# Fitting a helical minibinder to the β-sheet of a DUF503 protein

The face of a β-sheet poses an awkward chemical problem: a binder has to cover its greasy side chains closely enough to exclude water without stranding the polar groups among them. On this target, a DUF503 domain-containing protein from Eubacteriaceae, isoleucines and methionines lie beside glycines, serines and a few charged residues.

Target sequence: MFIAGCEVEFLIYESGSLKEKRSVVKSLINKIKSRFAISVIESGDNDLWKKGKIGFSFCSLSQVGIDQKLDKILELIEQENRIEVVEIKNEIMKI

Starting minibinder, 63 residues: SREERRREIRRLLVEMDELASRNGRIIALVIFDTLLALFRTSNPEEEKRIERAVRRMIRKLRS

Here is the predicted structure of the unmutated complex.
């Protein structure tokens, strides 16, 4: 069995306020949780650069299953037109 | 004994959570949630694998 963890850092376009920025991040997290039923968390407050950071984790019985699900989650994130992904880190652990 | 192993795994999970939180290591925090869930439903063989995974992550967080 394999466990995947992924960290995605992104810029948030054209935010009119910190409240609007937090709304974008929460919307993204809710979409991921709703569609994939996985653990997703947000890093704390962003600096003045309007950056967001989220992390998610899940398990699968196979490496192929890990790769396929990770691709689908990242595709959903990249479809969000209010953000630009700037860094992706991941870890995969065999258990 | 299995009870001793489960106590040790709980202690290690607490340590992992503290190290990840203190160091702002978000990827380790999300993996912690998955490992914690797996531990709650595990059998003895799976518990051994979980223990090794937690110890590996703690080592990464300390380096």
């Amino acid at each position: 069995m394999f466990i995947a963890g992924c960290e995605v850092e992104f810029l948030i376009y054209e935010s009119g306020s910190l409240k609007e920025k937090r709304s974008v991040v929460k919307s993204l997290i809710n979409k991921i949780k709703s569609r994939f039923a996985i653990s997703v968390i947000e890093s704390g407050d962003n600096d003045l650069w309007k950056k967001g950071k989220i992390g998610f984790s899940f398990c699968s019985l196979s490496q192929v299953g890990i790769d396929q699900k990770l691709d689908k989650i990242l595709e959903l994130i990249e479809q969000e037109n209010r953000i630009e992904v700037v860094e992706i880190k991941n870890e995969i652990m065999k258990i | 004994s299995r009870e001793e192993r489960r106590r040790e795994i709980r202690r290690l999970l607490v340590e992992m959570d503290e190290l990840a939180s203190r160091n702002g290591r978000i990827i380790a925090l999300v993996i912690f949630d998955t490992l914690l869930a797996l531990f709650r439903t595990s059998n003895p063989e799976e518990e051994k694998r979980i223990e090794r995974a937690v110890r590996r992550m703690i080592r990464k967080l300390r380096s």

The binder lays helix 2 across the sheet, while helix 3 meets the target's C-terminal strand. All structures and binding effects here come from computer models, not from measurements.

## Trial 1: I26E+I27H+V30L+L38P

All four swaps lie in helix 2. Ile26 and Val30 cover the region around target Ile41 and Gly55, Ile27 rests against target Gly5 and Cys6, and Leu38 meets target Met1 and Ile3. Modeling suggests a large loss of affinity, with no reliable bound arrangement. Polar groups in packed positions and a helix-breaking proline are plausible causes, though their effects cannot be separated.

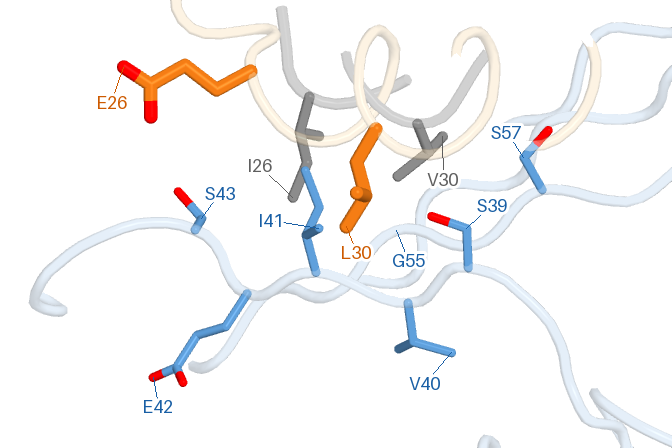
I26E and V30L laid onto the earlier design's pose near target Ile41, Ser43 and Gly55, with old side chains gray, new ones orange and target residues blue. Here and below, any dashes link polar atoms that lie close in one sampled model; some don't hold up in repeat predictions, and the text doesn't count them.

## Trial 2: V30A+T34A+T41N+K60E

In helix 2, Val30 touches target Ile41 and Gly55 through Ser57, Thr34 hydrogen-bonds to that serine, and Thr41 has no lasting contact. Lys60 in helix 3 forms a salt bridge with target Glu91. The predicted effect on binding is detrimental.

Ala30 touches target Phe56 and makes a backbone hydrogen bond to Ser57, but Ala34 only grazes the sheet, and binder Asp33 loses its bond to target Ser39. Glu60 now faces a like charge. Lost polar pairings and repulsion probably contribute.

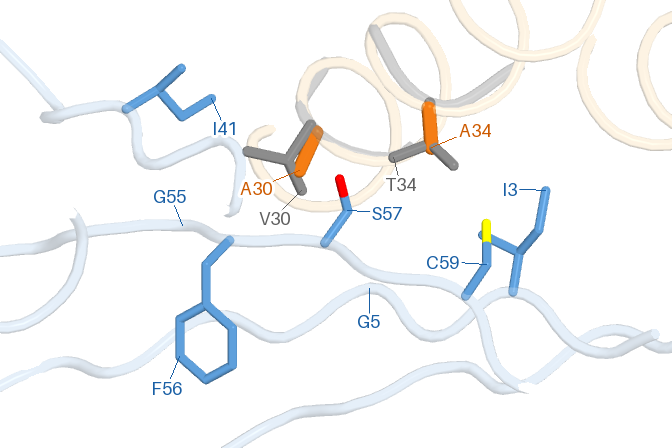
V30A and T34A beside target Ile3, Phe56 and Ser57.

## Trial 3: I26Q+L29P+I31T+K60L

Binder Ile26 and Leu29 share target Ile41, Ile31 covers target Ile3, Gly5 and Met93, and Lys60 supplies the salt bridge. This variant should bind far less avidly than the starting design. The model cannot place it with confidence, perhaps because proline distorts helix 2 while the other swaps remove nonpolar surface and a charge pair.

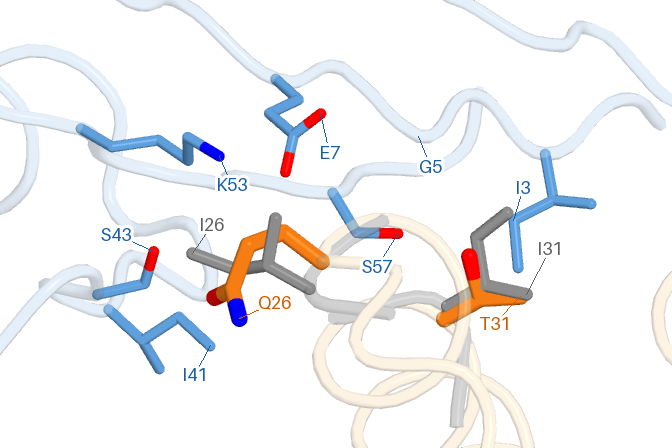
I26Q and I31T with target Ile3, Gly5, Ile41 and Ser43.

## Trial 4: L29W

Leu29, in helix 2, leans on target Ile41 alone. Swapping it for tryptophan is predicted to be binding-neutral. The indole finds no steady partner, and binder Ile26 also slips off Ile41. The leucine's contact therefore seems dispensable, but the swap brings no advantage and is not kept.

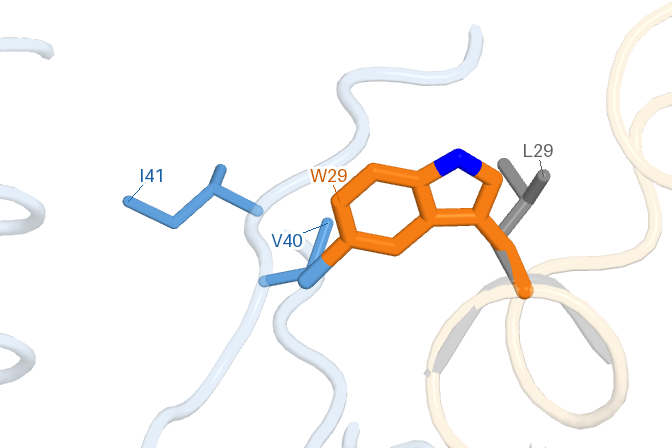
L29W near target Val40 and Ile41.

## Trial 5: T34Q

Binder Thr34 sits against target Ile3 and hydrogen-bonds to Ser57. Carrying T34Q, the binder is expected to attach with about equal firmness. Glutamine gives up the hydrogen bond, keeps Ile3 and reaches target Phe58 and Cys59, so wider packing may offset the missing bond. Threonine stays.

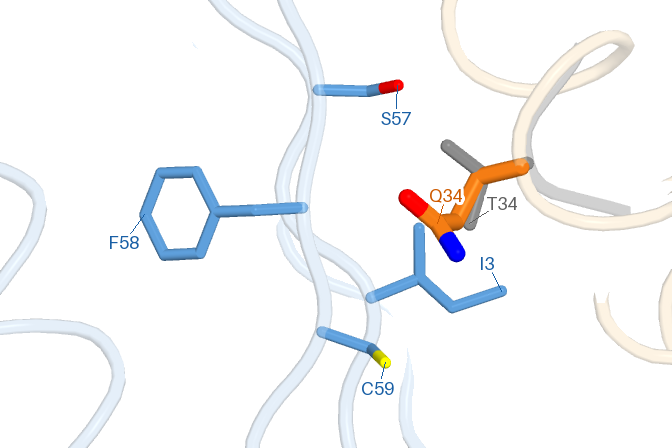
T34Q among target Ile3, Ser57, Phe58 and Cys59.

## Trial 6: I26E+L29T+I50L+R56K

Ile26 and Leu29 cover target Ile41, while in helix 3 Ile50 brushes target Ile95 and Arg56 brushes target Met93 and Lys94. Against the starting design, the computed outcome is a heavy loss, and no convincing complex emerges. Since the helix 3 contacts are so light, suspicion falls on helix 2, especially on burying a carboxylate at position 26.

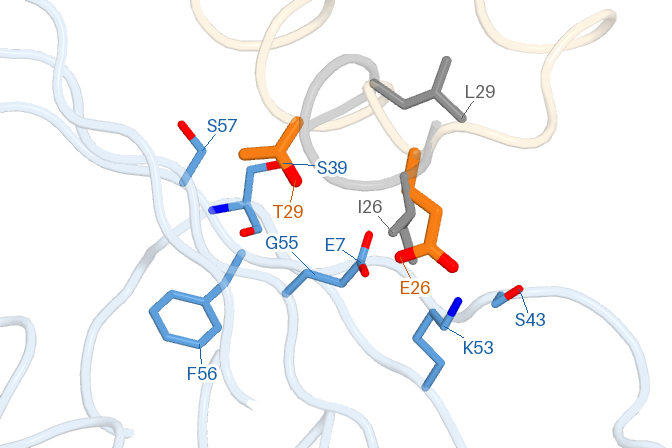
I26E and L29T laid onto the earlier design's pose, near target Glu7, Ser39, Ser43 and Lys53.

## Trial 7: I27S+D33I+L38F+R49H

Binder Ile27 spans two target strands, at Gly5 and Cys6 and at Asn90 and Glu91. Asp33 bonds to target Ser39, Leu38 covers target Met1 and Ile3, and Arg49 lies against target Ile95. With these swaps, the modeled affinity falls sharply and the binder's placement becomes uncertain. Serine is probably too small and polar to bridge those strands, though the lost aspartate could matter too.

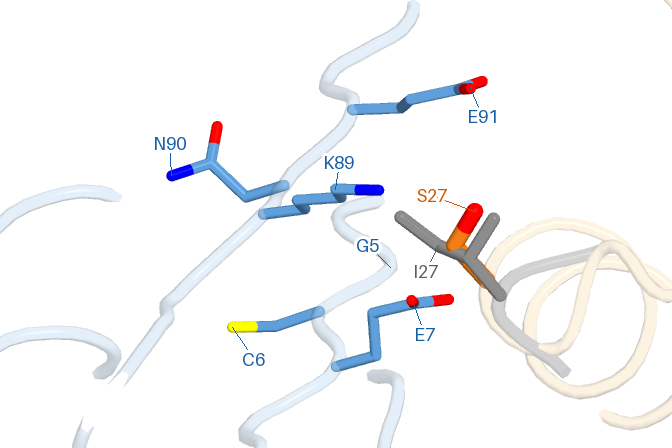
I27S beside target Gly5, Cys6, Asn90 and Glu91.

## Trial 8: I26R+V30F+L35S+M57Y

Ile26 and Val30 sit over target Ile41 and Gly55, Leu35 touches target Ile3, and binder Met57 skims target Glu91 and Met93. The predicted effect is strongly detrimental, leaving no dependable binding geometry. Arginine and phenylalanine may simply be too bulky where the helix runs close to the sheet.

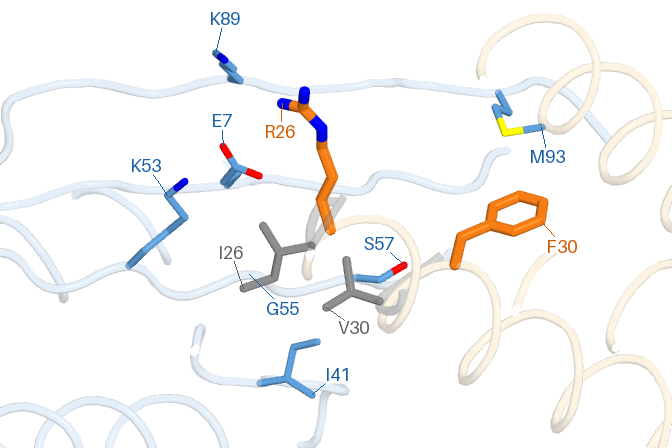
I26R and V30F laid onto the earlier design's pose, with target Glu7, Ile41, Gly55 and Ser57.

## Trial 9: V30F+L35A+L38V+M57P

Val30 faces target Gly55 through Ser57, both leucines contact target Ile3, and binder Met57 lightly meets the C-terminal strand. The combination is a large predicted loss for binding. Without a trustworthy complex the cause is open, but crowding at position 30, thinner cover over Ile3 and proline in helix 3 are all candidates.

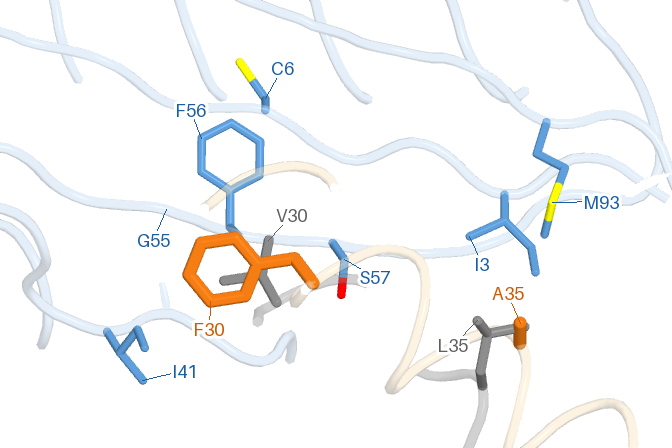
V30F and L35A near target Ile3, Ile41, Phe56 and Ser57.

## Trial 10: I31Y

Ile31, midway along helix 2, nestles against target Ile3, Gly5 and Met93. With tyrosine there, the binder should bind less avidly than the best design so far, still the starting one. Yet Tyr31 keeps those partners, adds target Ala4 and hydrogen-bonds to the backbone of Glu91, while binder Asp33 gains packing against target Ser39. The contacts do not explain the loss; accommodating the ring may carry a hidden cost.

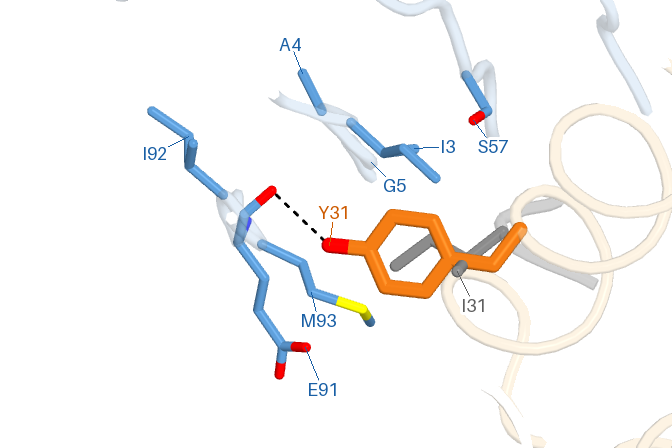
I31Y with target Ile3, Ala4, Gly5, Glu91 and Met93.

## Trial 11: V30A

Binder Val30 presses its branched side chain against target Ile41, Gly55, Phe56 and Ser57. Carrying V30A alone, the binder is predicted to attach more firmly, and this becomes the best design so far.

Ala30 keeps Phe56 and Ser57. Binder Ala53 gains contact with target Met93, while Ile26 leaves target Ile54 and Gly55. A small, helix-favoring residue probably lets the binder settle more comfortably on the sheet. This also suggests that the companion swaps caused the loss in trial 2.

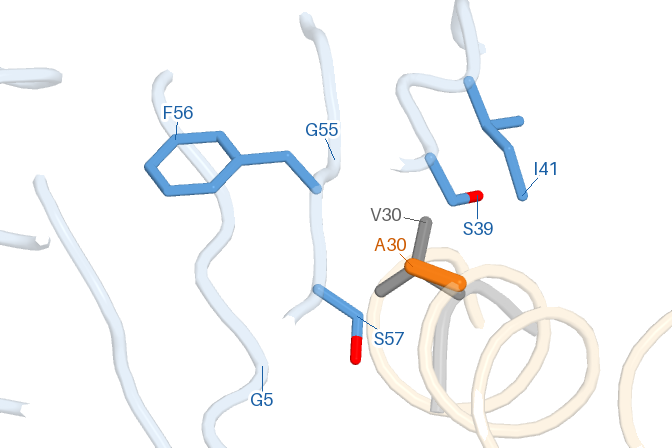
V30A over target Ile41, Gly55, Phe56 and Ser57.

## Trial 12: K60R

In the Ala30 design, Lys60 still pairs with target Glu91. The computed outcome of swapping it for arginine is a wash. Arg60 makes the same salt bridge, suggesting that either cation serves, and lysine is retained.

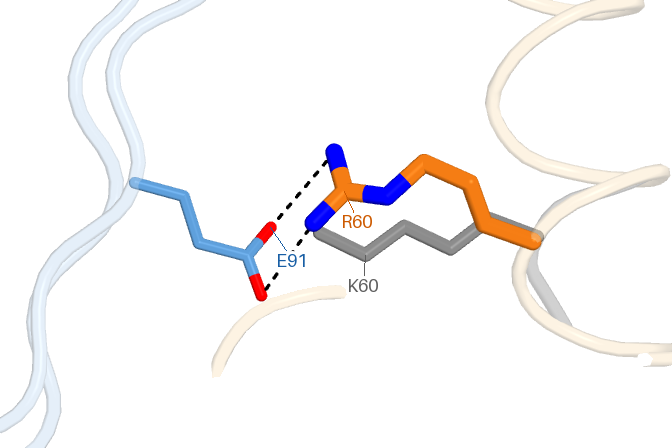
K60R beside target Glu91.

## Trial 13: I26D+A30S+R49W+A53G

Ile26 now touches target Ser43 and Lys53, and Ala30 target Phe56 and Ser57. In helix 3, Arg49 and Ala53 share target Ile95. Modeling suggests that the binder loses much of its affinity, and it finds no well-defined seat. Aspartate and serine may be costly to strip of water, and glycine may loosen helix 3.

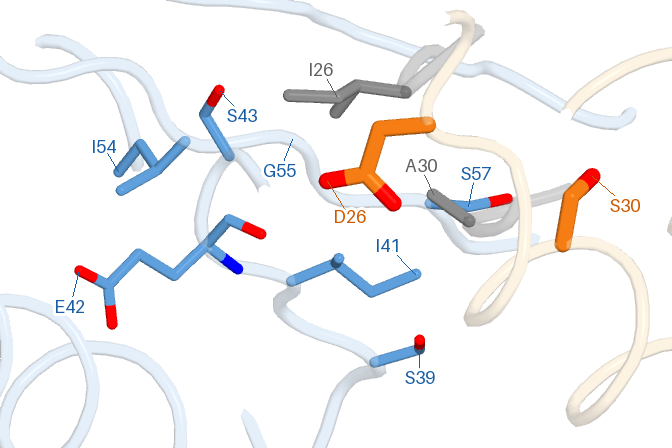
I26D and A30S laid onto the earlier design's pose, near target Ile41, Ser43, Gly55 and Ser57.

## Trial 14: I31L+T34I+M57V+K60L

Ile31 covers target Ile3 and Gly5, Thr34 bonds to target Ser57, binder Met57 now rests on target Met93, and Lys60 pairs with target Glu91. The predicted effect is severely detrimental.

Leu31 and Val57 keep their predecessors' partners. Ile34 extends to target Phe58 and Cys59 but lacks a hydroxyl, and Leu60 hardly reaches Glu91. Elsewhere binder Ile26 gains contacts while Ile27 and Ala30 shed some. Greasy contact apparently cannot replace both polar pairings at once, although the new β-branched valine could also weaken helix 3.

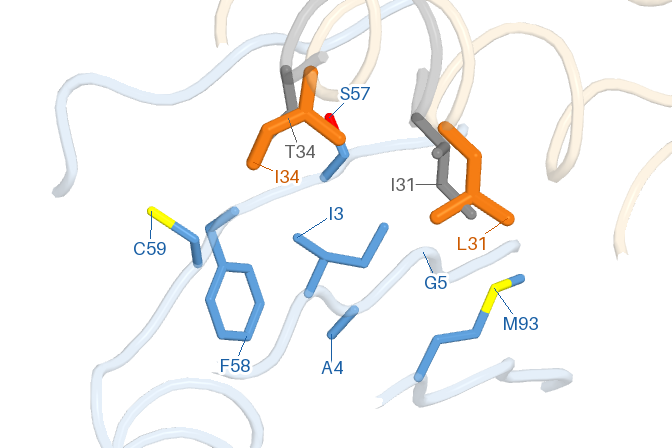
I31L and T34I with target Ile3, Gly5, Ser57, Phe58 and Cys59.

## Trial 15: I27T+A30Q+L38A+R49F

Ile27 bridges the strands bearing target Gly5 and Glu91, Ala30 hugs target Phe56, Leu38 covers target Met1 and Ile3, and Arg49 meets target Ile95. These swaps are a major loss for predicted binding, with no credible docking. Glutamine may not fit at position 30, while threonine and alanine would reduce nonpolar cover on either side.

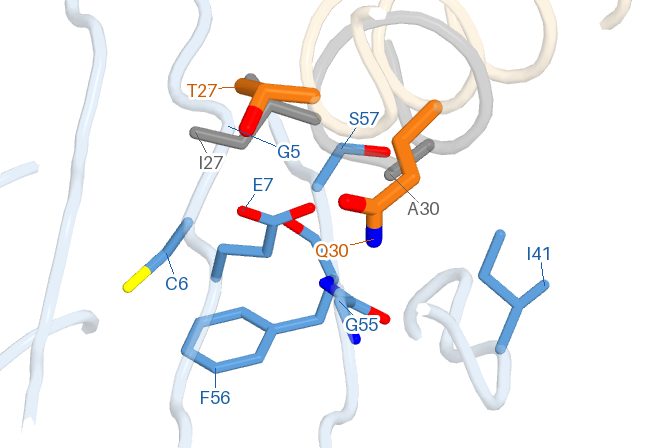
I27T and A30Q near target Gly5, Cys6, Phe56 and Ser57.

## Trial 16: I26D+L38M+R49Q+A53V

Ile26 contacts target Ser43 and Lys53, and Leu38 target Met1 and Ile3. Binder Arg49 and Ala53 lie along the C-terminal strand. The variant should bind far less avidly than the best design so far, and its position is unresolved. An acid at 26 is again suspect, though valine might also crowd the space that alanine occupied.

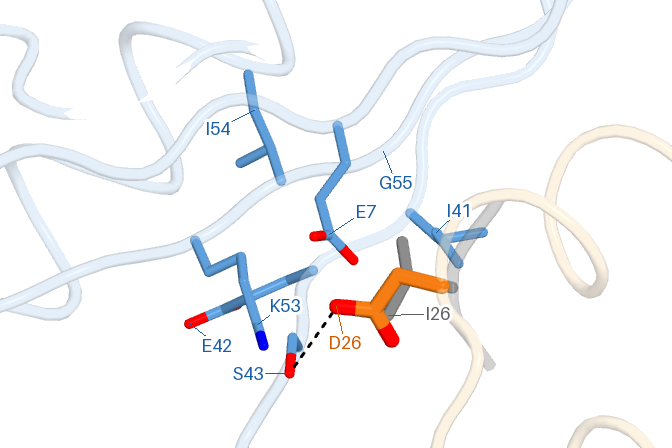
I26D among target Glu7, Ile41, Glu42, Ser43 and Lys53.

## Trial 17: V14D+D17K+R59E+K60R

Val14 and Asp17 in helix 1 and Arg59 in helix 3 make no lasting target contact, whereas Lys60 pairs with target Glu91. Carrying these swaps, the binder is expected to attach more firmly, and all four join V30A in the best design so far.

Arg60 keeps the salt bridge and the others remain off the interface, so contacts do not account for the gain. K60R alone was neutral, which points to the other swaps or the combination. Altered overall electrostatics, or a helix-stabilizing pair between binder Asp14 and Lys17, are possibilities.

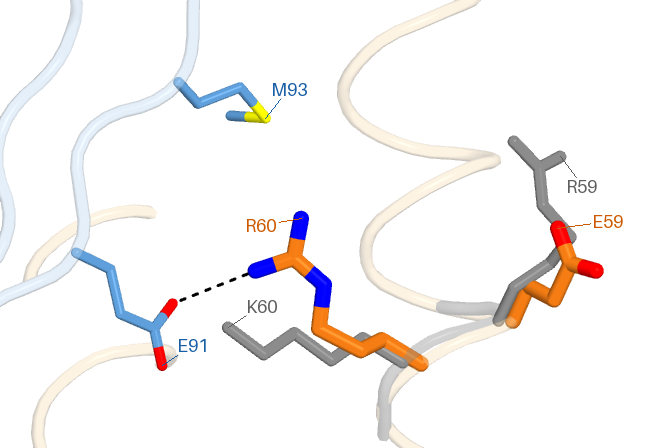
K60R and R59E with target Glu91 and Met93.

## Trial 18: S21T

Ser21 lies in helix 1, with no steady partner on the target. Compared with the best design so far, the predicted outcome is a wash. Threonine makes no lasting contact either, as might be expected of a modest change away from the interface, and serine stays.

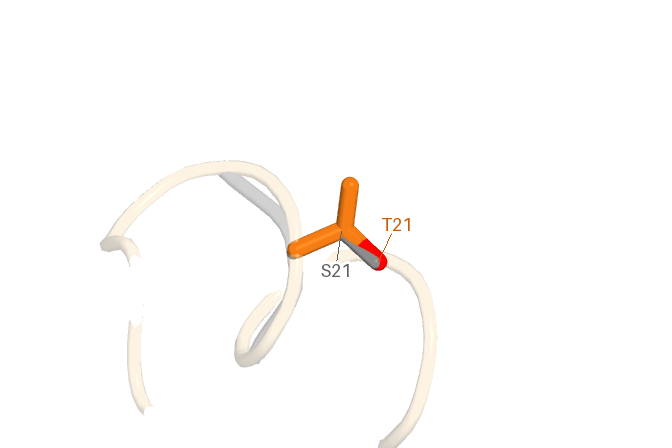
S21T, with no target residue close enough to be drawn.

## Trial 19: A30I+I31V+T34N+M57L

Ala30, Ile31 and Thr34 together cover target Ile3, Gly5, Phe56 and Ser57, and binder Met57 touches target Met93. Modeling suggests a steep drop in affinity, with no clear binding mode. Isoleucine at 30 may prop the helix off the sheet, consistent with alanine's advantage over valine, but it is not tested alone.

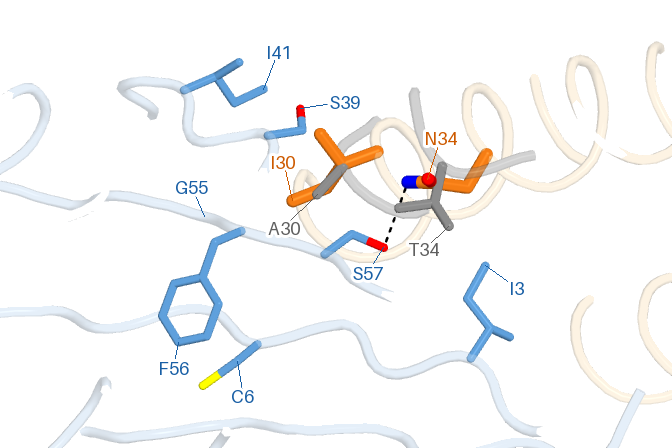
A30I and T34N near target Ile3, Ile41, Phe56 and Ser57.

## The final design and what the target wants

The best design overall is that of trial 17, V14D+D17K+V30A+R59E+K60R relative to the start. It is predicted to bind far better than the starting design, through a confidently modeled interface.

Final sequence: SREERRREIRRLLDEMKELASRNGRIIALAIFDTLLALFRTSNPEEEKRIERAVRRMIERLRS

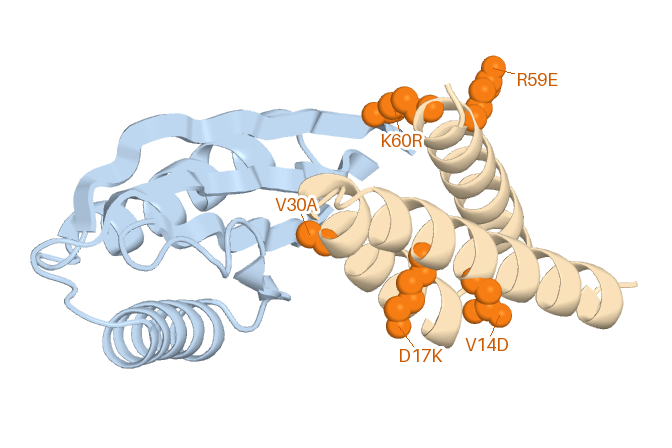
The whole final complex, with the target pale blue, the binder pale orange and side chains that differ from the start as orange spheres.

The predictions favor a mostly aliphatic face on helix 2 with a small residue at its center. Ile26 covers target Ile41 and Ser43, Ile27 bridges two strands, and Ile31, Leu35 and Leu38 gather around target Ile3. Single swaps favor alanine over valine at 30 and isoleucine over tyrosine at 31, while position 29 tolerates tryptophan. From helix 3, Arg49 and Ala53 cover target Ile95, and Met57 meets target Met93.

Polar partners complete the favored interface: Asp33 for target Ser39, Thr34 for target Ser57 (though glutamine does about as well through packing), and lysine or arginine at 60 for target Glu91. Charges away from the interface may also help. The things to avoid, inferred from combined swaps and so less certain, are polar or charged residues at 26 and 27, bulk at 30, loss of the positive charge at 60, and proline in either contacting helix.